Designing a minibinder against polyphosphate kinase

The target is polyphosphate kinase from Rhodobacterales.

Target sequence: MIALDHIALAAATLSEGVDYVKTRSGVTVPFGGAHPGRGTHNALTATGGGSYLEIIAPDPEQDEPQTPRLFDLDATTTKAALMGGPRIQTYLLRTDDIERDMAIFREHDFDLGQSVTAARGDLRWQIALRGDAKLNAQGVVPVLLQWPDGPHVSESMDNQGLSLQRLDIHTPLADELTALYRALGLVDDRISVTPAAHPAITATYQTPDGKLAVLGD

Starting binder sequence: DLIERIQENEDARDIFEFLQEAMERLQELLEERRRGGGGDDDAIEYAVEKVARLAVAYLAAILAVAQQ

Predicted complex (target, then binder):
């Protein structure tokens, strides 16, 4: 079993990311938590369909971490992109067998690195991370994680009334990504992949007042 | 010589590429509005802000290269 887990919106500061989503959707995404020793903090809200939205940024209250921050946040290209505002940096899939699915990624020439244990408070999960913390294909190839058995974290997560309607992925690797999805058995009508010269990720949400808000545009 | 130093600077090049993409997006939105398709005023305003932010960042980057 594999499914869309969440969308990661990166911002230069957490408050900028929260303001960006507020401006576009009318929703204030609440603080999630800090990742001690990892140099990031986030804001989180459930978005329906077993998925959630993460707004993530470097945490200025932490010492510089000894390893690179998640999602290529320390890369010069990421910092340059974020000068234009918050952006959807990547998306994540949850699996019931992370080693099996990492092997499928490798068969399709995408190196997800190694499965490591991540933690935040009492939460523990496995995530596939490269030693350099880089994303594949500027984030259009997803990050892979595995939660322990039981209710998904989004079920206990604050819900501000955003409902994910579409995740649109543009990439020069559209055929390769589509083949990867098929090999993983990923079926989600909300996700579309379109050939394009430049990678781009946008997400469309229905807001509590019934309008549509687009992030990543 | 200065042009070469700007072209070799990864930060300036990265910012310029994102600026180009943002300008193309703004152009597309303005074209849609001009054709009478009812452009999205919020999307146009957001695209203008993005172009402005990246243009300022690019000018700062090339100034930093010139001062090296």
């Amino acid at each position: 079993m594999i499914a869309l887990d969440h969308i990661a919106l990166a911002a230069a500061t957490l408050s900028e990311g929260v303001d960006y989503v507020k401006t576009r959707s009318g929703v204030t995404v609440p603080f999630g938590g800090a990742h001690p020793g990892r140099g990031t903090h986030n804001a989180l809200t459930a978005t329906g369909g077993g998925s959630y939205l993460e707004i993530i940024a470097p945490d200025p209250e932490q010492d510089e971490p000894q390893t690179p921050r998640l999602f290529d946040l320390d890369a010069t290209t990421t910092k340059a992109a974020l000068m234009g505002g918050p952006r959807i940096q990547t998306y994540l899939l949850r699996t019931d067998d992370i080693e099996r699915d990492m092997a499928i990624f490798r068969e399709h020439d995408f190196d997800l690195g190694q499965s490591v244990t991540a933690a935040r408070g009492d939460l523990r999960w496995q995530i596939a991370l490269r030693g350099d913390a880089k994303l594949n294909a500027q984030g259009v190839v997803p990050v892979l994680l595995q939660w322990p058995d039981g209710p998904h974290v989004s079920e206990s997560m604050d819900n501000q009334g955003l409902s994910l309607q579409r995740l649109d992925i543009h990439t020069p690797l559209a055929d390769e990504l589509t083949a990867l999805y098929r090999a993983l058995g990923l079926v989600d009508d909300r996700i579309s992949v379109t050939p394009a010269a430049h990678p781009a990720i946008t997400a469309t949400y229905q807001t509590p007042d019934g309008k549509l808000a687009v992030l990543g545009d | 010589d200065l042009i070469e130093r700007i072209q070799e600077n990864e930060d300036a090049r990265d910012i310029f590429e994102f600026l180009q993409e943002a300008m193309e997006r703004l152009q597309e939105l303005l074209e849609e509005r001009r054709r009478g398709g009812g452009g999205d005023d919020d999307a146009i305003e957001y695209a203008v802000e993005k172009v402005a932010r990246l243009a300022v960042a690019y000018l700062a980057a090339i100034l930093a290269v010139a001062q090296q």

All the structures and binding effects described here are computed predictions, and none has been measured in a laboratory.

What happens when the first round makes the binder edit Ala57→Arg? Predicted binding is sharply reduced. Ala57, on the binder's third helix, rests against the target's Met83, and with arginine there the model can no longer place the binder reliably. A long, charged side chain probably fits poorly where a methyl group meets a greasy methionine. The starting design remains the parent sequence, the best so far and the one on which the next edit is made.

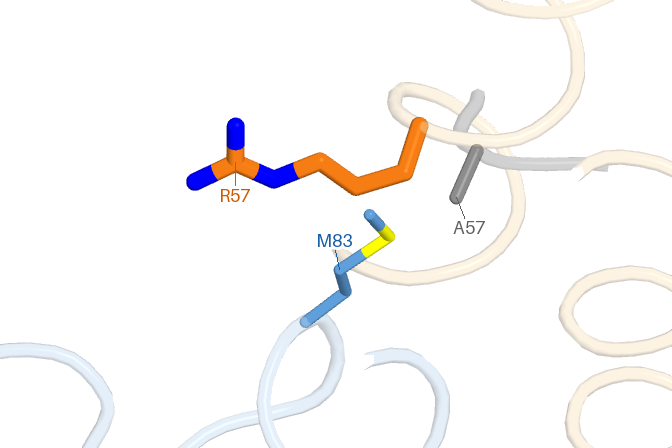
Ala57→Arg beside the target's Met83, with the old side chain in gray, the new one in orange and the target in blue. Throughout, dashed lines are the polar contacts of just the one model drawn; only those that persist from model to model count as bonds in the text.

How does Tyr46→Trp fare, on the same helix? It comes out ahead in the prediction. Both the old tyrosine and the new tryptophan lie against the target's Arg24, so the partner stays the same. Aromatic rings pair well with arginine's flat, positively charged tip, and the broader ring of tryptophan may simply offer it more surface. Trp46 joins the parent sequence.

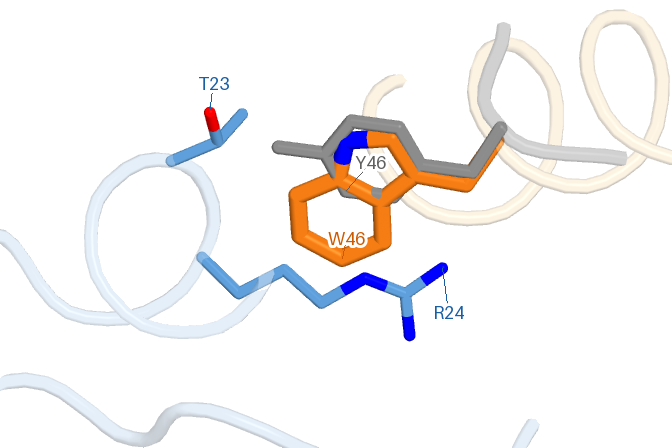
Tyr46→Trp, shown with the target's Thr23 and Arg24.

What about Asp42→Leu, one helical turn earlier? The edit is predicted to be neutral. Neither side chain has a lasting contact with the target. Elsewhere, the binder's Lys50 gains a hydrogen bond to the backbone of the target's Asp217, while the binder's Arg25 loses its salt bridge to that same residue. These shifts may offset each other, and the edit is not kept.

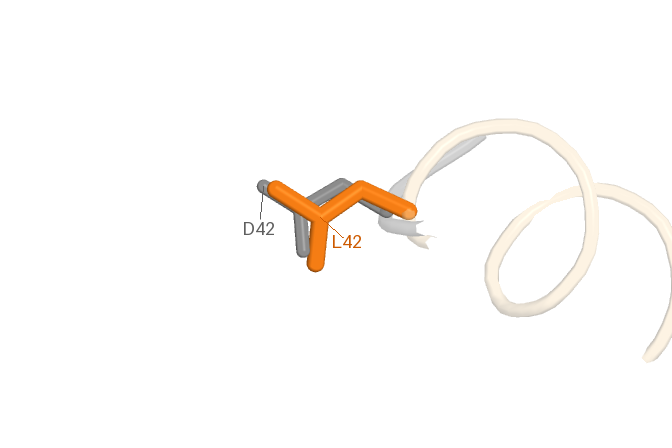
Asp42→Leu, with no target residue near enough to be drawn.

What do Asp11→Met and Phe18→Tyr do together on the second helix? Predicted binding is improved. Where Asp11 only grazes the target's Thr76, methionine settles against Thr76, Ala80 and Met83, a largely nonpolar patch that should suit a flexible, oily side chain better than a charged one. Tyr18 keeps phenylalanine's contacts with the target's Ala80 and Ala81 and adds Thr77, whose backbone also gains a hydrogen bond with the binder's Asp14. This round cannot divide the credit between the edits, and both enter the parent sequence.

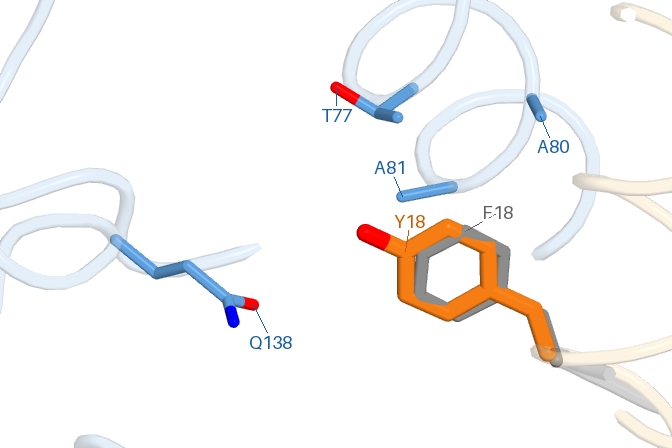
Phe18→Tyr among the target's Thr77, Ala80, Ala81 and Gln138.

Where does the combination of Met11→Asn, Asp14→Asn and Arg53→Lys land? It comes out far behind in the prediction, with no dependable bound arrangement. In the parent sequence, Met11 covers the nonpolar patch, Asp14 bonds to the backbone of the target's Thr77, and Arg53, on the third helix, forms a salt bridge with the target's Glu16 while lying against its Gly84. Disturbing any of these could be costly, so no single edit can be blamed from this round. All are discarded.

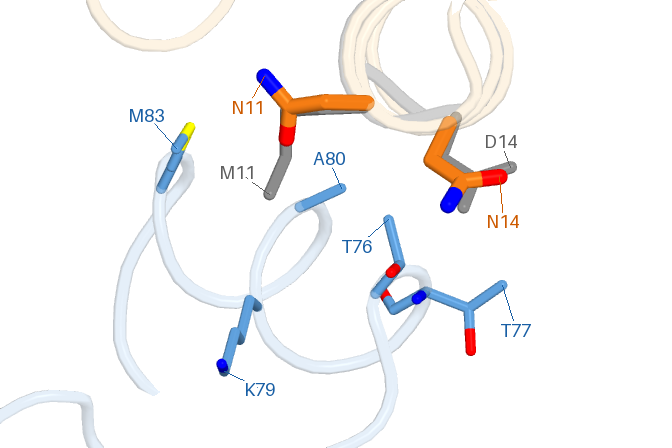
Met11→Asn and Asp14→Asn, with the variant laid onto the earlier design's pose beside the target's Thr76, Thr77, Lys79, Ala80 and Met83.

How does the model respond to Ala57→Val? The edit is strongly disfavored by the calculation. Alanine sits against the target's Met83, whereas the valine variant finds no convincing placement. Valine is uncharged and nonpolar, so arginine's charge cannot be the whole story at this position. The likelier common cause is bulk in a tight space. Ala57 stays.

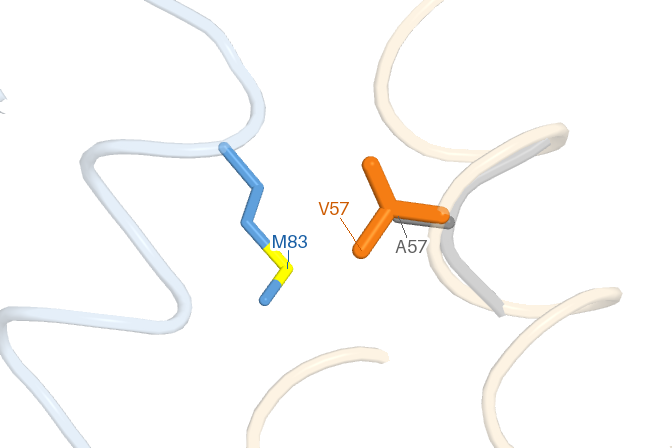
Ala57→Val next to the target's Met83, with the variant superimposed on the earlier design's pose.

What does Asp14→Asn do on its own? The binder is much less likely to bind, by the model. Aspartate leans on the target's Thr77 and hydrogen bonds to its backbone, but asparagine only skims Thr76, Thr77 and Ala80. The binder's Met11 also loses contact with the target's Met83, suggesting that this part of the interface loosens. The edit could be enough to explain the earlier triple's result, though that does not clear its companions. It is dropped.

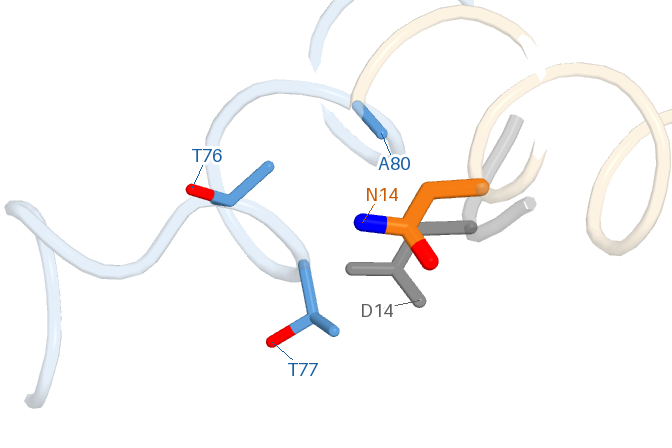
Asp14→Asn near the target's Thr76, Thr77 and Ala80.

What comes of reversing a charge on the second helix with Glu21→Arg? The edit is predicted to be beneficial. Glutamate hardly reaches the target's His198, while arginine rests against it, plausibly because its greater length and flat end suit a histidine ring. The binder's Tyr18 also picks up a hydrogen bond to the target's Thr77. Arg21 is carried forward.

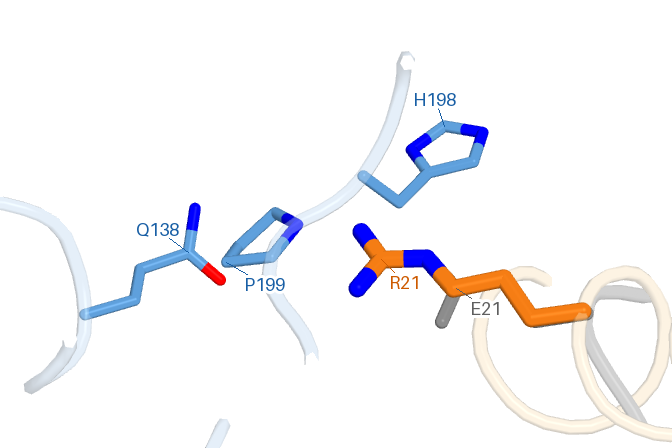
Glu21→Arg with the target's Gln138, His198 and Pro199.

And what of Ala57→Gln? Predicted binding is greatly reduced. Glutamine still contacts the target's Met83, but the binder's Lys50 loses its hydrogen bond to the backbone of the target's Asp217. One reading is that making room for a larger residue nudges the third helix out of position. Charged, nonpolar and neutral polar replacements have now all done much worse than alanine, which points to size. The parent sequence keeps Ala57.

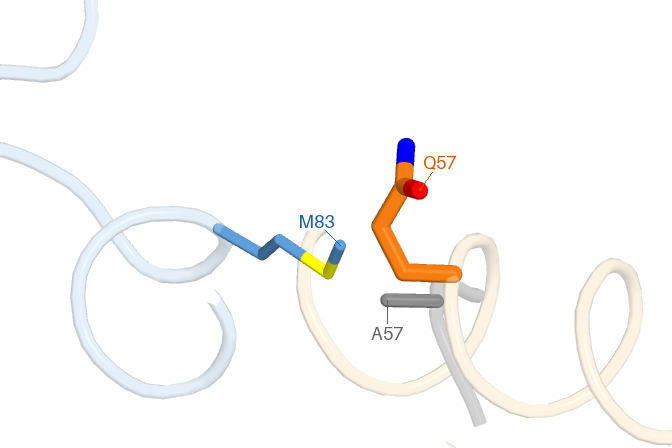
Ala57→Gln beside the target's Met83.

How does Ala43→Gln compare, nearer the start of the third helix? Predicted binding is essentially unchanged. Alanine has no regular partner on the target, and the longer glutamine merely brushes the target's Asp217. So light a touch seems to add little, and the edit is left behind.

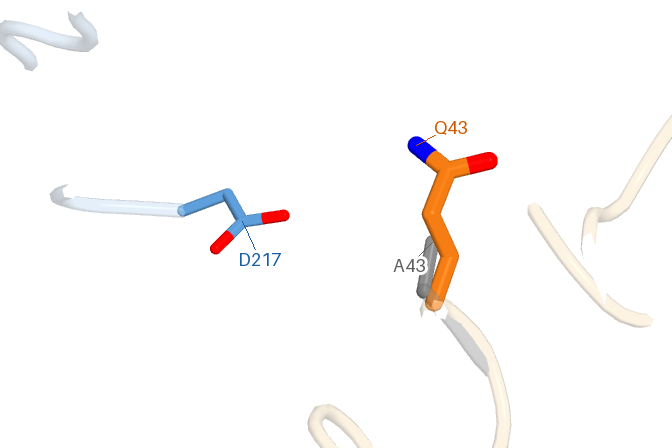
Ala43→Gln and the target's Asp217.

What follows when Glu4→Arg, Asp14→Ala and Glu45→Ala arrive together? The set is favored by the calculation. Binder positions 4 and 45, on the first and third helices, have no persistent target contact before or after. Ala14 still sits against the target's Thr77, although the hydrogen bonds from binder positions 14 and 18 to that residue are both gone.

The contacts do not explain the gain. Removing acidic residues makes the binder less negative, and alanine favors helices, but neither idea is tested separately. The round does show that position 14 can do without its charge and hydrogen bond in this setting, so asparagine's poor showing may reflect its own shape or polarity. All three edits pass into the parent sequence.

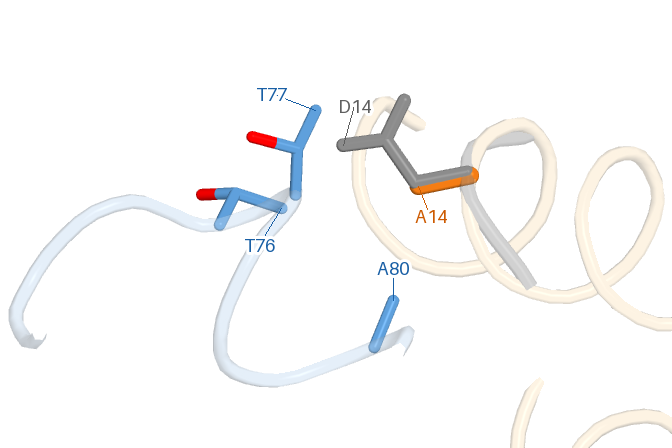
Asp14→Ala with the target's Thr76, Thr77 and Ala80.

What happens if Tyr18→Phe restores the original ring? The reversal is predicted to be neutral. Both rings lie against the target's Ala80 and Ala81, so the hydroxyl appears dispensable at this stage. That hints that Met11 mattered more in the earlier pair, although the surrounding sequence has changed since. Tyr18 is retained.

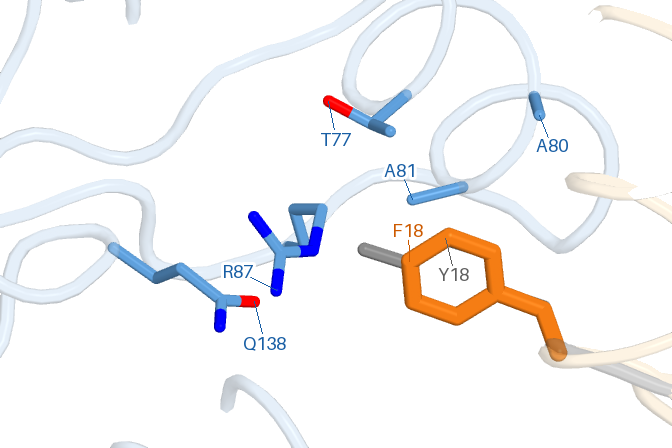
Tyr18→Phe among the target's Thr77, Ala80, Ala81, Arg87 and Gln138.

How does Ala43→Gln fare when paired with Glu32→Ala? The pair comes out about level in the prediction. Binder position 32, on the second helix, does not engage the target with either side chain, and Gln43 again makes only glancing contact with the target's Asp217. Neither edit is adopted.

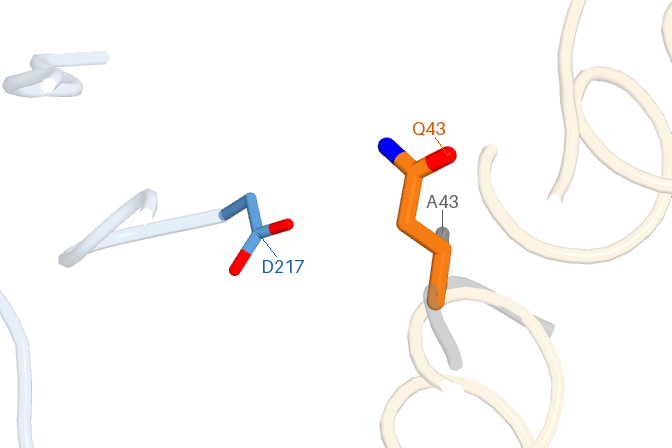
Ala43→Gln, from the paired edits, near the target's Asp217.

What is the effect of combining Met23→Gln, Ala43→Gln and Val48→Thr? The binder is about as likely to bind as before, by the model. Its positions 23 and 48, on the second and third helices, stay out of steady contact with the target. This time Gln43 hydrogen bonds to the target's Asp217 and the binder's Arg25 forms a salt bridge with it, but the binder's Lys50 loses its bond to that residue's backbone. As in the Asp42→Leu round, polar partners around Asp217 seem to trade places without a net gain. The parent sequence stands.

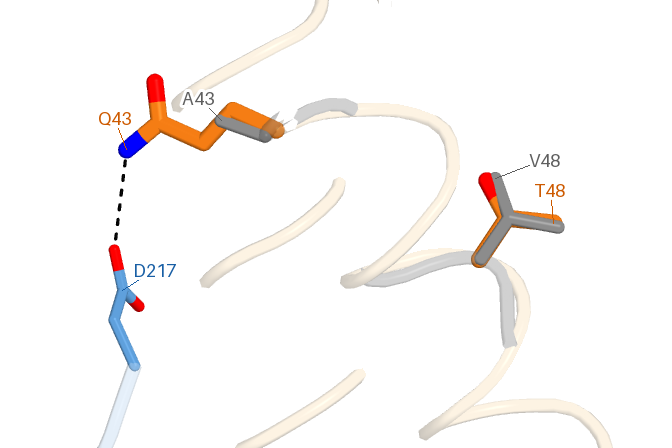
Ala43→Gln and Val48→Thr, shown with the target's Asp217.

What about Ala43→Gln alongside Val56→Thr? The calculation neither favors nor disfavors them. Gln43 just grazes the target's Asp217. Binder position 56 is next to the sensitive Ala57, yet has no consistent target contact as valine or as the similarly shaped threonine, a reminder that neighbors in a helix point in different directions. These edits are set aside.

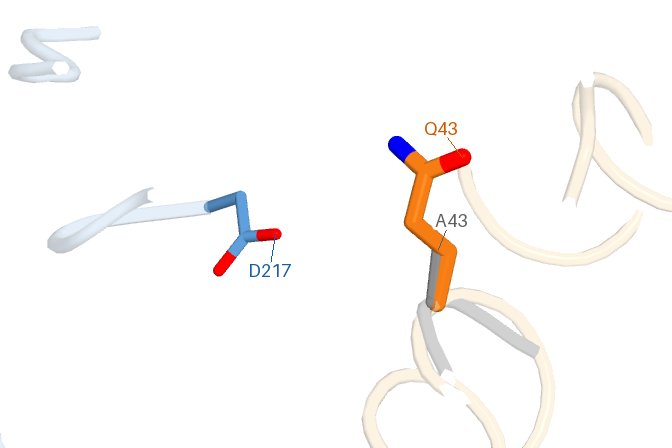
A close-up of Ala43→Gln beside the target's Asp217.

How do Ile15→Leu and Arg34→Ala, both on the second helix, play out? Predicted binding is roughly unchanged. Leucine meets the target's Ala80 and Met83 just as isoleucine does, and binder position 34 has no stable target contact either way. The binder's Leu54 loses touch with the target's Met83, with no evident overall cost. Position 15 seems to accept either nonpolar shape, and the parent sequence is kept.

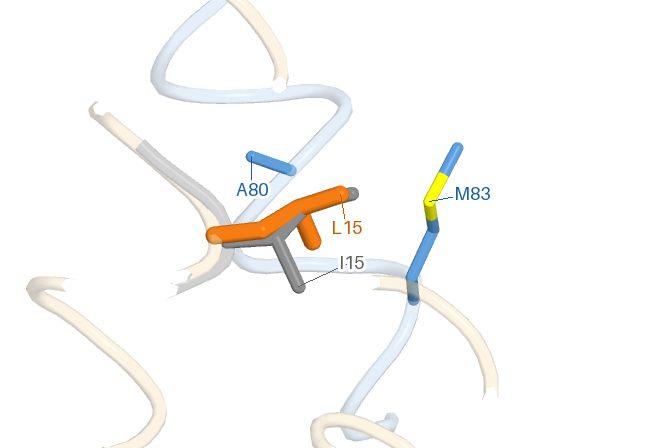
Ile15→Leu with the target's Ala80 and Met83.

The best design overall carries Glu4→Arg, Asp11→Met, Asp14→Ala, Phe18→Tyr, Glu21→Arg, Glu45→Ala and Tyr46→Trp. It comes out far ahead of the starting design in the prediction, and its interface is modelled with confidence.

Final binder sequence: DLIRRIQENEMARAIFEYLQRAMERLQELLEERRRGGGGDDDAIAWAVEKVARLAVAYLAAILAVAQQ

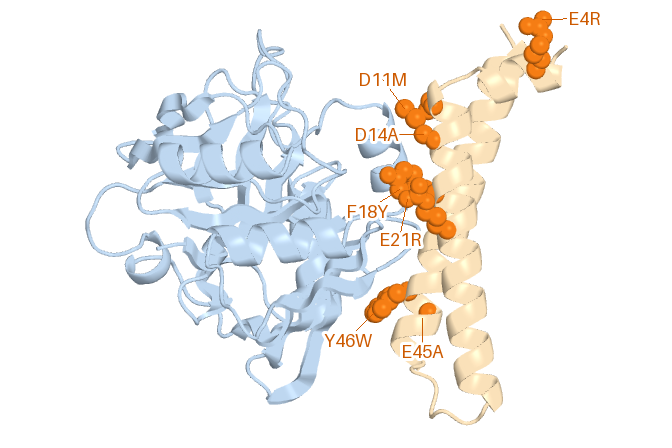
The whole final complex, with the target in pale blue, the binder in pale orange and the side chains that differ from the start as orange spheres.

Against this target, the predictions favor a binder whose second and third helices fit closely over the target's stretch from Thr76 to Gly84. The target's Met83 is the hub, surrounded by the binder's nonpolar Met11, Ile15, Leu54 and Ala57, with leucine also tolerated at 15. Binder position 18 does about equally well with tyrosine or phenylalanine over the target's Ala80 and Ala81. Alanine serves at 14 against the target's Thr77, while the binder's Glu10 rests on Thr76.

Around that center, the calculation favors tryptophan at binder position 46 against the target's Arg24 and arginine at 21 against its His198, each supported by a single edit. The best design also keeps Arg53 paired with the target's Glu16 and bonded to the Met83 backbone, and Lys50 bonded to the backbone of the target's Asp217, though neither binder residue is edited alone. Extra polar partners for Asp217 bring no clear predicted gain. The changes to avoid, by the model, are asparagine at binder position 14 and side chains larger than alanine at 57.